Side-chain substitutions in a nanobody against a Streptomyces kinase

An arginine stood out on a β-strand of the target, a serine/threonine protein kinase from Streptomyces, with a cluster of aromatic residues nearby. All structures and binding outcomes described here were computed, and none was measured.

Target sequence: MGPDPVAVWRDDVEPGLKEESGDYRRIGDIRATTYQGREAADMEWLADVNGTRLRTFGRGFLIGEGRSFSLRWATPAQDWNDAANQEALDTFLSTFRQASD

Starting nanobody: DVQLVESGGGLVQPGGSLRLSCAASGFTFSDYAMGWFRQAPGKEREFIGAISSPMVALYYADSEQGRFTISRDNSKNTLYLQMNSLRPEDTAVYYCAKDSEKGPGVDNLDDFDYWGQGTLVTVSS

The predicted pose of the binder on its target:
């Protein structure tokens, strides 16, 4: 029984982030999407990690048999909107491949 | 020569926590992405997650999402795995691994080419 990617973020991951991270705050809604032909969902949040305020974009996607992966891109919040950071994130999302062959 | 030495494993009760460390030497730590893998008895090695350099991308296998947190301290050449809410099925040898290529991202999970000797985590009542 495979999980809904939105529910994975909301029910399985976000509680742990709140517990382990300082001053956690979700940015906006969790959004259903498609990634490389797979059901996926995106979440963004702010949190204090090891003394640094990070902004993270996460994309979780189903890989079958009740399993999923997440890709996460974390940058100091003050640097999030830098053009180089946004271009690197776009490249990361477009070029990632699972090790399958 | 590249060396990766895991530590912090041990016996822990279900619901407990452990923090694993991986001390790195023999390369410029901050230039490379690092990852955690584990191998339970009788199972194939399983990817847990990775963290890029200079601290941009994180990958997590879904079954450990929310319970495990990867971090690194480049000033100490050390990779960390914080494990919370441990379960008996988390019993395994845990390995850190170094990406073969410099760069900010991890493009391919097969690119991890150097591995530590592992540290044993046993979760049992």
């Amino acid at each position: 029984m495979g999980p809904d990617p939105v529910a994975v973020w909301r029910d399985d991951v976000e509680p742990g982030l709140k517990e382990e991270s300082g001053d956690y705050r979700r940015i906006g809604d969790i959004r259903a999407t498609t990634y490389q032909g797979r059901e996926a969902a995106d979440m963004e949040w702010l949190a204090d990690v090891n003394g640094t305020r990070l902004r993270t974009f996460g994309r979780g996607f189903l890989i079958g048999e009740g399993r999923s992966f997440s890709l996460r891109w974390a940058t100091p919040a003050q640097d999030w909107n830098d053009a180089a950071n946004q271009e690197a994130l776009d490249t990361f999302l477009s070029t990632f491949r699972q090790a399958s062959d | 020569d590249v060396q990766l030495v895991e530590s912090g494993g041990g016996l822990v009760q279900p619901g407990g926590s452990l923090r694993l460390s991986c001390a790195a030497s023999g390369f410029t730590f901050s230039d490379y992405a690092m990852g955690w893998f584990r191998q339970a008895p009788g199972k194939e090695r399983e990817f847990i997650g990775a963290i890029s350099s200079p601290m941009v991308a994180l990958y997590y296998a879904d079954s450990e999402q929310g319970r495990f947190t990867i971090s690194r301290d480049n000033s100490k050449n050390t990779l960390y795995l914080q494990m919370n809410s441990l379960r008996p099925e988390d019993t395994a040898v845990y390995y850190c691994a170094k990406d073969s290529e410099k760069g900010p991202g991890v493009d391919n999970l097969d690119d991890f080419d150097y591995w530590g000797q592992g540290t044993l985590v046993t979760v049992s009542s």

Residues are numbered sequentially along each chain, not by an antibody scheme. In the starting model, CDR2 and the adjoining framework ran alongside that strand, with binder Val56, Leu58, Tyr60 and Asp62 making backbone hydrogen bonds to target Ala74, Arg72, Ser70 and Ser68, respectively. CDR3 reached a target loop at Arg97 and Ala99. Each trial was built on the best design so far, the parent.

The first trial, Tyr59Lys in CDR2, gave a binder predicted to be looser than the parent. The tyrosine had rested against target Leu71 and Phe92, whereas the lysine variant could not be placed reliably. A charged amine was probably a poor replacement for a ring on this hydrophobic patch.

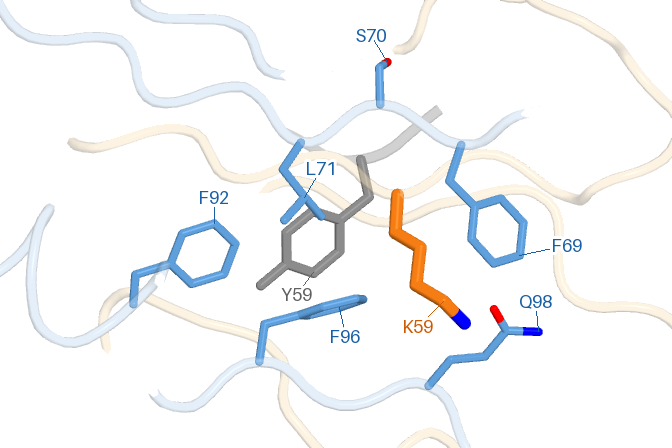
Tyr59Lys, with the old side chain in gray, the new one in orange and target residues including Leu71 and Phe92 in blue. The close-ups each come from a single predicted structure, whose polar contacts are dashed; the text goes by what most predictions agree on, which may be fewer bonds.

In the Tyr59Asp variant, the modelled hold on the target was also weaker, and again no dependable pose emerged. Since both charges fared poorly, the likely problem was the loss of nonpolar surface against target Leu71 and Phe92.

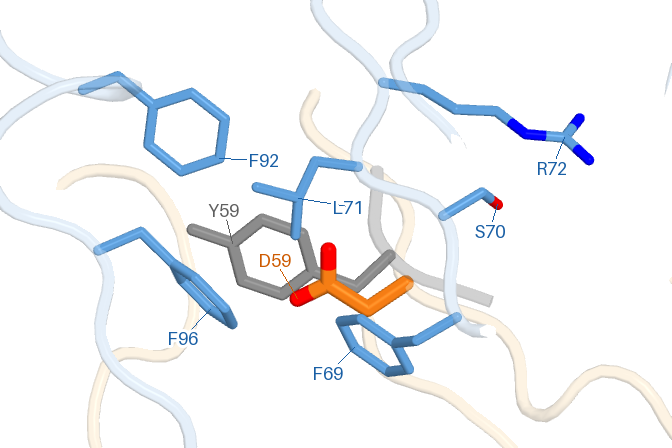
Tyr59Asp beside target Phe69, Leu71, Phe92 and Phe96.

The CDR2 substitution Leu58Gln greatly increased predicted affinity, and the variant became the parent. Leucine had offered only its backbone hydrogen bond to target Arg72; glutamine kept that bond and also lay against the arginine. A neutral amide, able to accept hydrogen bonds, may be a better neighbour for a guanidinium group than a branched hydrocarbon is.

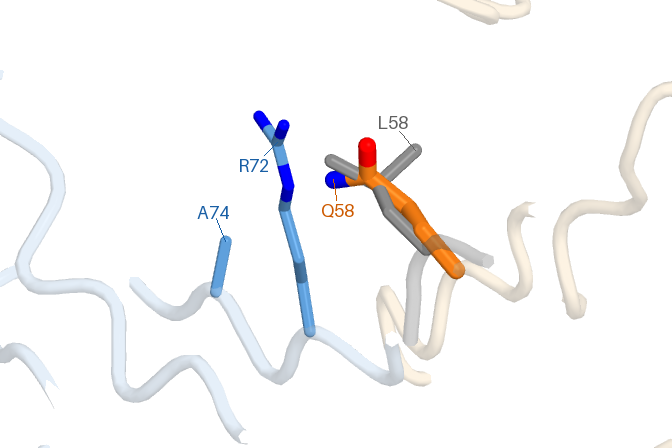
Leu58Gln with target Arg72 and Ala74.

With Asp110Trp in CDR3, the computed association deteriorated sharply. The aspartate had only grazed target Ala99, yet the variant had no well-defined binding mode. The indole may have been too bulky, or the carboxylate may have mattered in a way that this light contact did not reveal.

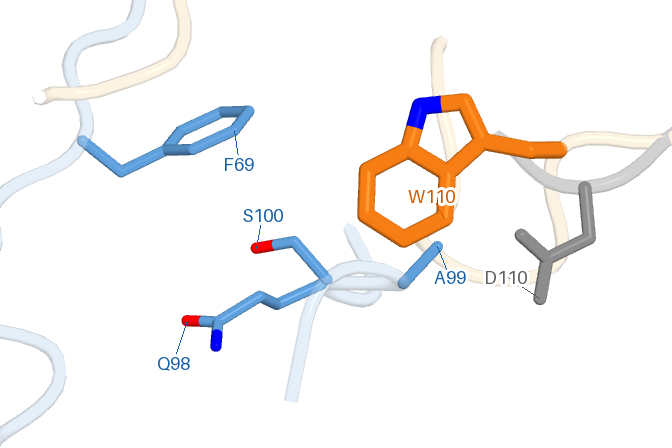
Asp110Trp laid onto the parent's pose, near target Phe69, Gln98, Ala99 and Ser100.

Taken alone, Met55Ile in CDR2 was expected to bind less tightly than the parent. Methionine had no persistent target contact, while isoleucine brushed target Ala74, and binder Asp110 settled against target Ala99. These added contacts did not explain the decline.

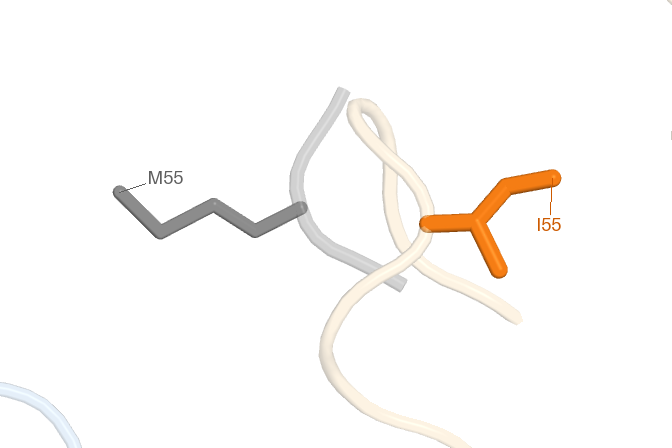
Met55Ile, with the old binder laid onto the new pose and no target residue close enough to draw.

Against the parent, Asp110Asn was predicted to be much weaker. Aspartate's glancing contact with target Ala99 gave way to an uncertain pose. Asparagine is almost the same size, so bulk could not explain both results at this position. The lost negative charge was the common factor, perhaps needed for the shape of CDR3 or for longer-range attraction.

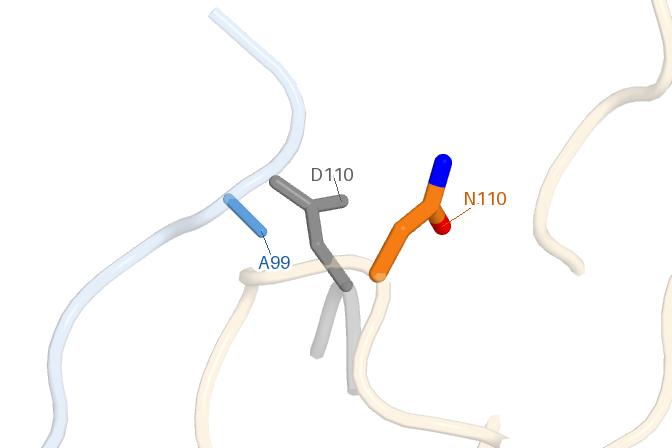
Asp110Asn laid onto the parent's pose, beside target Ala99.

Combining Met55Ile with Gln58Leu left the binder far looser in the prediction. Gln58 had lain against target Arg72 and Met55 had lacked a steady partner, but the new complex was too uncertain to read. Isoleucine at 55 and leucine at 58 had each been disfavored separately, so both probably contributed.

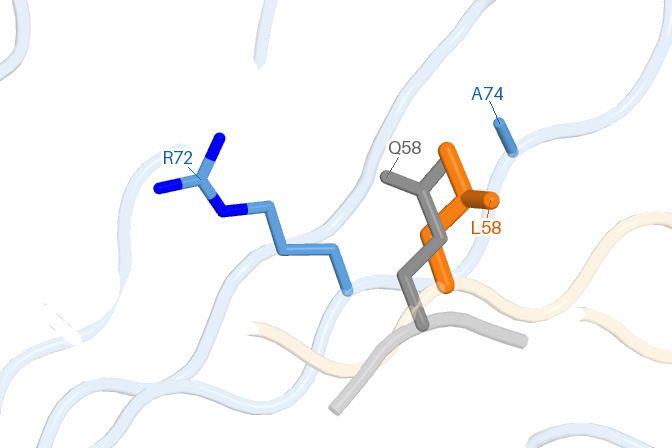
Gln58Leu with target Arg72 and Ala74.

In the Val56Leu variant, the predicted hold was stronger, and this CDR2 substitution was carried forward. Both residues made the backbone hydrogen bond to target Ala74, but leucine also packed against it, presumably because its extra carbon gave it more reach. The improvement came despite binder Leu109 losing contact with target Phe69.

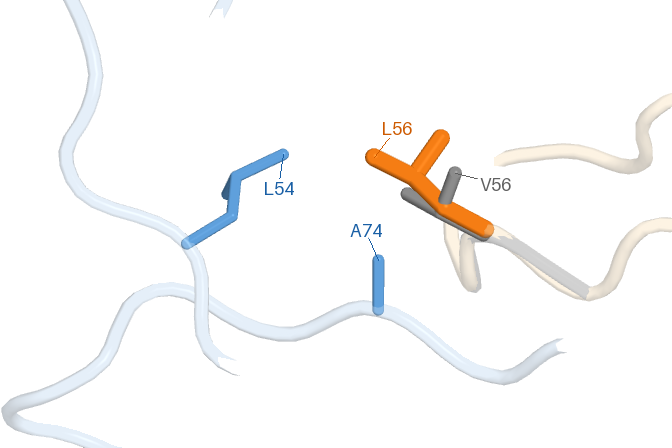
Val56Leu beside target Leu54 and Ala74.

Together, Tyr59Phe and the CDR3 substitution Asn108Ser increased computed affinity, and both passed into the parent. Phenylalanine kept the tyrosine's contacts with target Phe69, Leu71 and Phe96 but not Phe92, while neither residue at 108 engaged the target steadily. In the framework, binder Tyr80 gained contact with target Asn50, and binder Phe47 left target Phe69. Removing a hydroxyl may have suited the hydrophobic patch, but neither substitution was tried alone, so the credit could not be assigned.

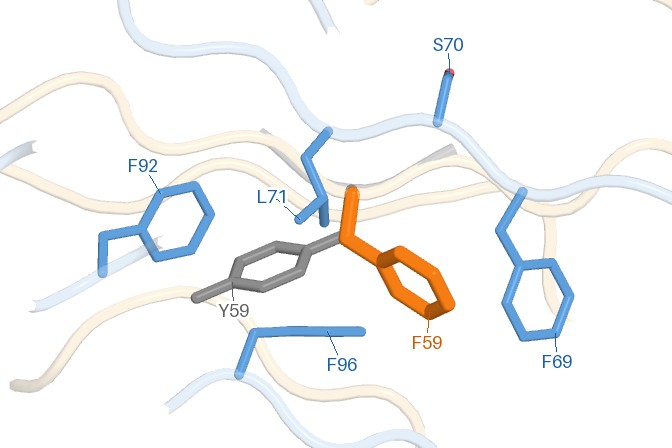
Tyr59Phe among target Phe69, Leu71, Phe92 and Phe96.

With Leu56Ile and the CDR3 substitution Asp107Gly, the modelled association worsened greatly. Isoleucine retained both interactions with target Ala74. Glycine kept the aspartate's faint contacts with target Phe96 and Arg97 but not Ala99, which binder Leu109 now met. Farther away, binder Arg19 and Ser71 lost their hydrogen bonds to target Asn50, and binder Tyr80 lost its packing there. That loss may have been the cost, though this trial could not separate the two substitutions.

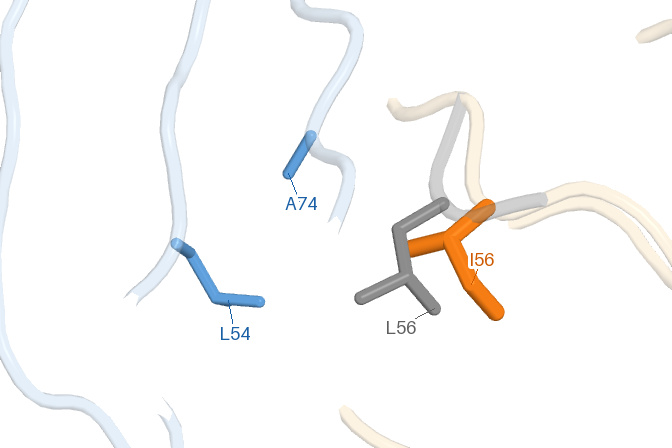
Leu56Ile beside target Leu54 and Ala74.

The variant carrying Gln58Leu and Phe59Tyr was expected to bind much less tightly than the parent. Tyrosine regained target Phe92 and binder Phe47 returned to target Phe69, but the pose shifted and the same framework contacts with target Asn50 disappeared. Here leucine both bonded to and packed against target Arg72, as glutamine had, suggesting that glutamine's earlier advantage involved polarity and not packing alone.

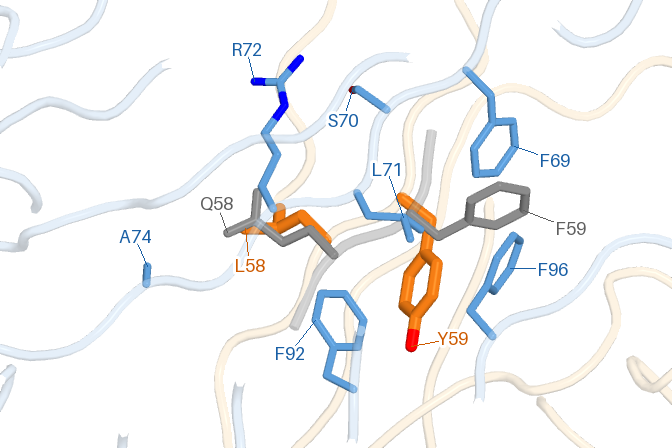
Gln58Leu and Phe59Tyr with target Phe69, Leu71, Arg72, Phe92 and Phe96.

Compared with the parent, Ala57Phe with Gln58Lys was computed to be far weaker. Ala57 in CDR2 had fitted against target Trp73 and Phe92, and Gln58 against target Arg72; the variant gave no trustworthy pose. A phenyl ring could have crowded the aromatics, and lysine could have repelled the arginine, but neither effect was isolated.

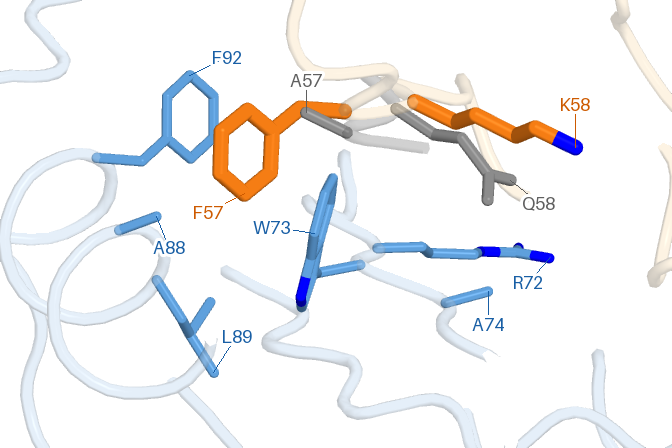
Ala57Phe and Gln58Lys near target Arg72, Trp73 and Phe92.

Asp107Thr gave a binder predicted to be looser than the parent. Aspartate had skimmed target Phe96, Arg97 and Ala99, whereas threonine sat more firmly on Phe96 alone. A negative charge near target Arg97 may have been worth more than the added packing.

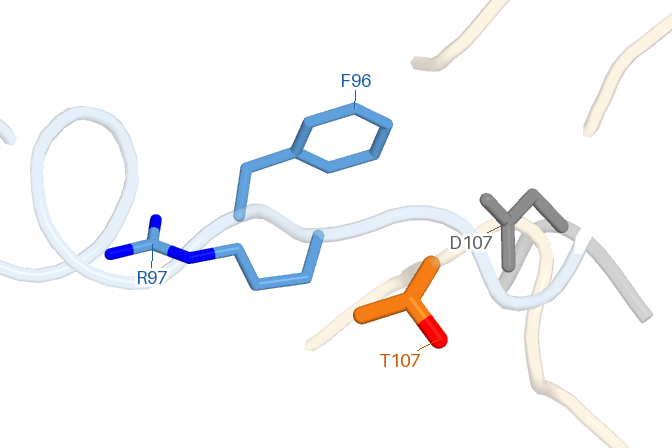
Asp107Thr near target Phe96 and Arg97, with the old binder laid onto the new pose.

In the Met55Phe variant, the modelled hold was essentially unchanged, and the parent was retained. Methionine by now lay against target Trp73. Phenylalanine kept that contact and added target Asn85 and Ala88, while binder Leu109 picked up target Ala99. There seemed to be room for a ring, but the extra contacts brought no clear benefit.

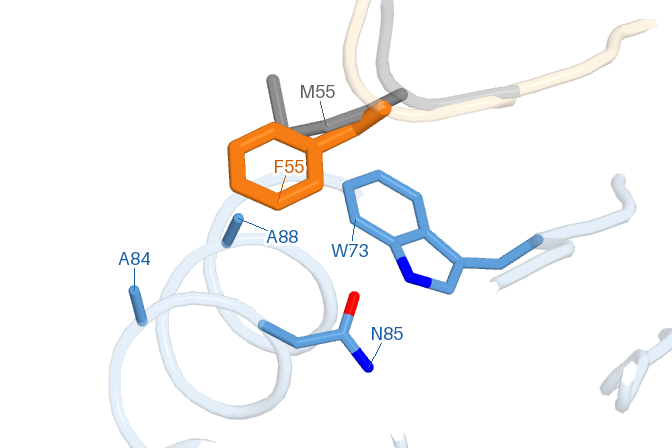
Met55Phe with target Trp73, Ala84, Asn85 and Ala88.

On its own, Leu56Ile greatly decreased predicted affinity, so it needed no help from Asp107Gly to produce a large loss. The backbone bond and packing at target Ala74 survived, and binder Phe59 gained target Phe92, but binder Arg19, Ser71 and Tyr80 again let go of target Asn50. Isoleucine and valine both branch at the β-carbon and both trailed leucine, so branching near the backbone may have altered how the binder sat.

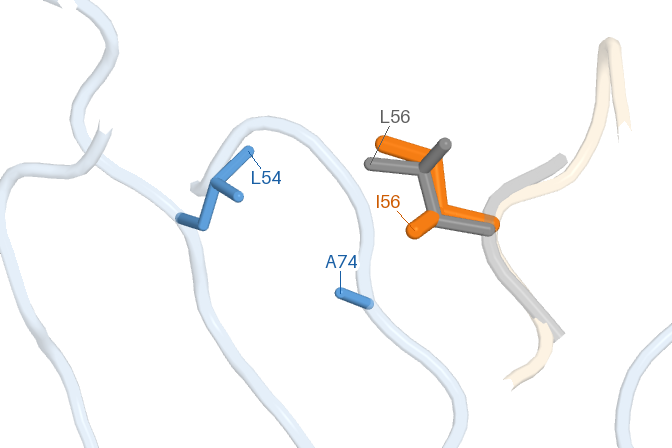
Leu56Ile with target Leu54 and Ala74.

With Gln58Glu, the computed association deteriorated severely. Glutamine had bonded to and rested against target Arg72, whereas the glutamate variant could not be positioned with any certainty. One might have expected a salt bridge, and the contacts offered no explanation. One possibility is that stripping water from a charge beside the paired strands cost too much.

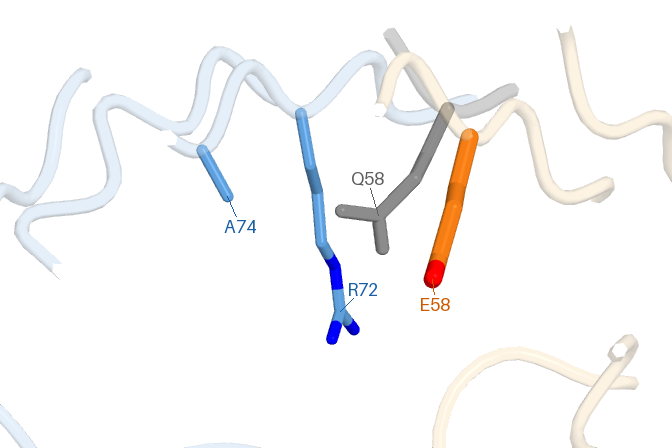
Gln58Glu with target Arg72 and Ala74.

The best design of the series carried Val56Leu, Leu58Gln, Tyr59Phe and Asn108Ser. It was predicted to bind far better than the start, with a confidently modelled interface.

Final nanobody: DVQLVESGGGLVQPGGSLRLSCAASGFTFSDYAMGWFRQAPGKEREFIGAISSPMLAQFYADSEQGRFTISRDNSKNTLYLQMNSLRPEDTAVYYCAKDSEKGPGVDSLDDFDYWGQGTLVTVSS

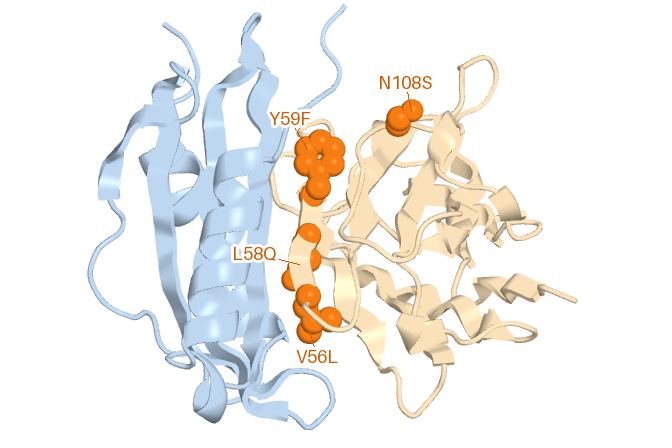
The final complex, with the target in pale blue, the binder in pale orange and the side chains that differ from the start as orange spheres.

The predictions favored a binder that paired its backbone at positions 56, 58, 60 and 62 with the target strand from Ala74 to Ser68. Along that stretch they preferred leucine at 56 against target Ala74, neutral glutamine at 58 against target Arg72, and an aromatic ring at 59 against target Phe69, Leu71 and Phe96. The best design also kept a small alanine at 57 against target Trp73 and Phe92, while position 55 accepted methionine or phenylalanine. The framework contributed too, with binder Arg19, Ser71 and Tyr80 among the residues holding target Asn50, and binder Gln82 and Asn84 resting on target Glu20, though none of these was varied. In CDR3, aspartate was preferred at 107 and 110 despite its light contacts. The predictions argued against charges at 58 or 59, leucine at 58, β-branched residues at 55 or 56, and changes that pulled the framework away from target Asn50.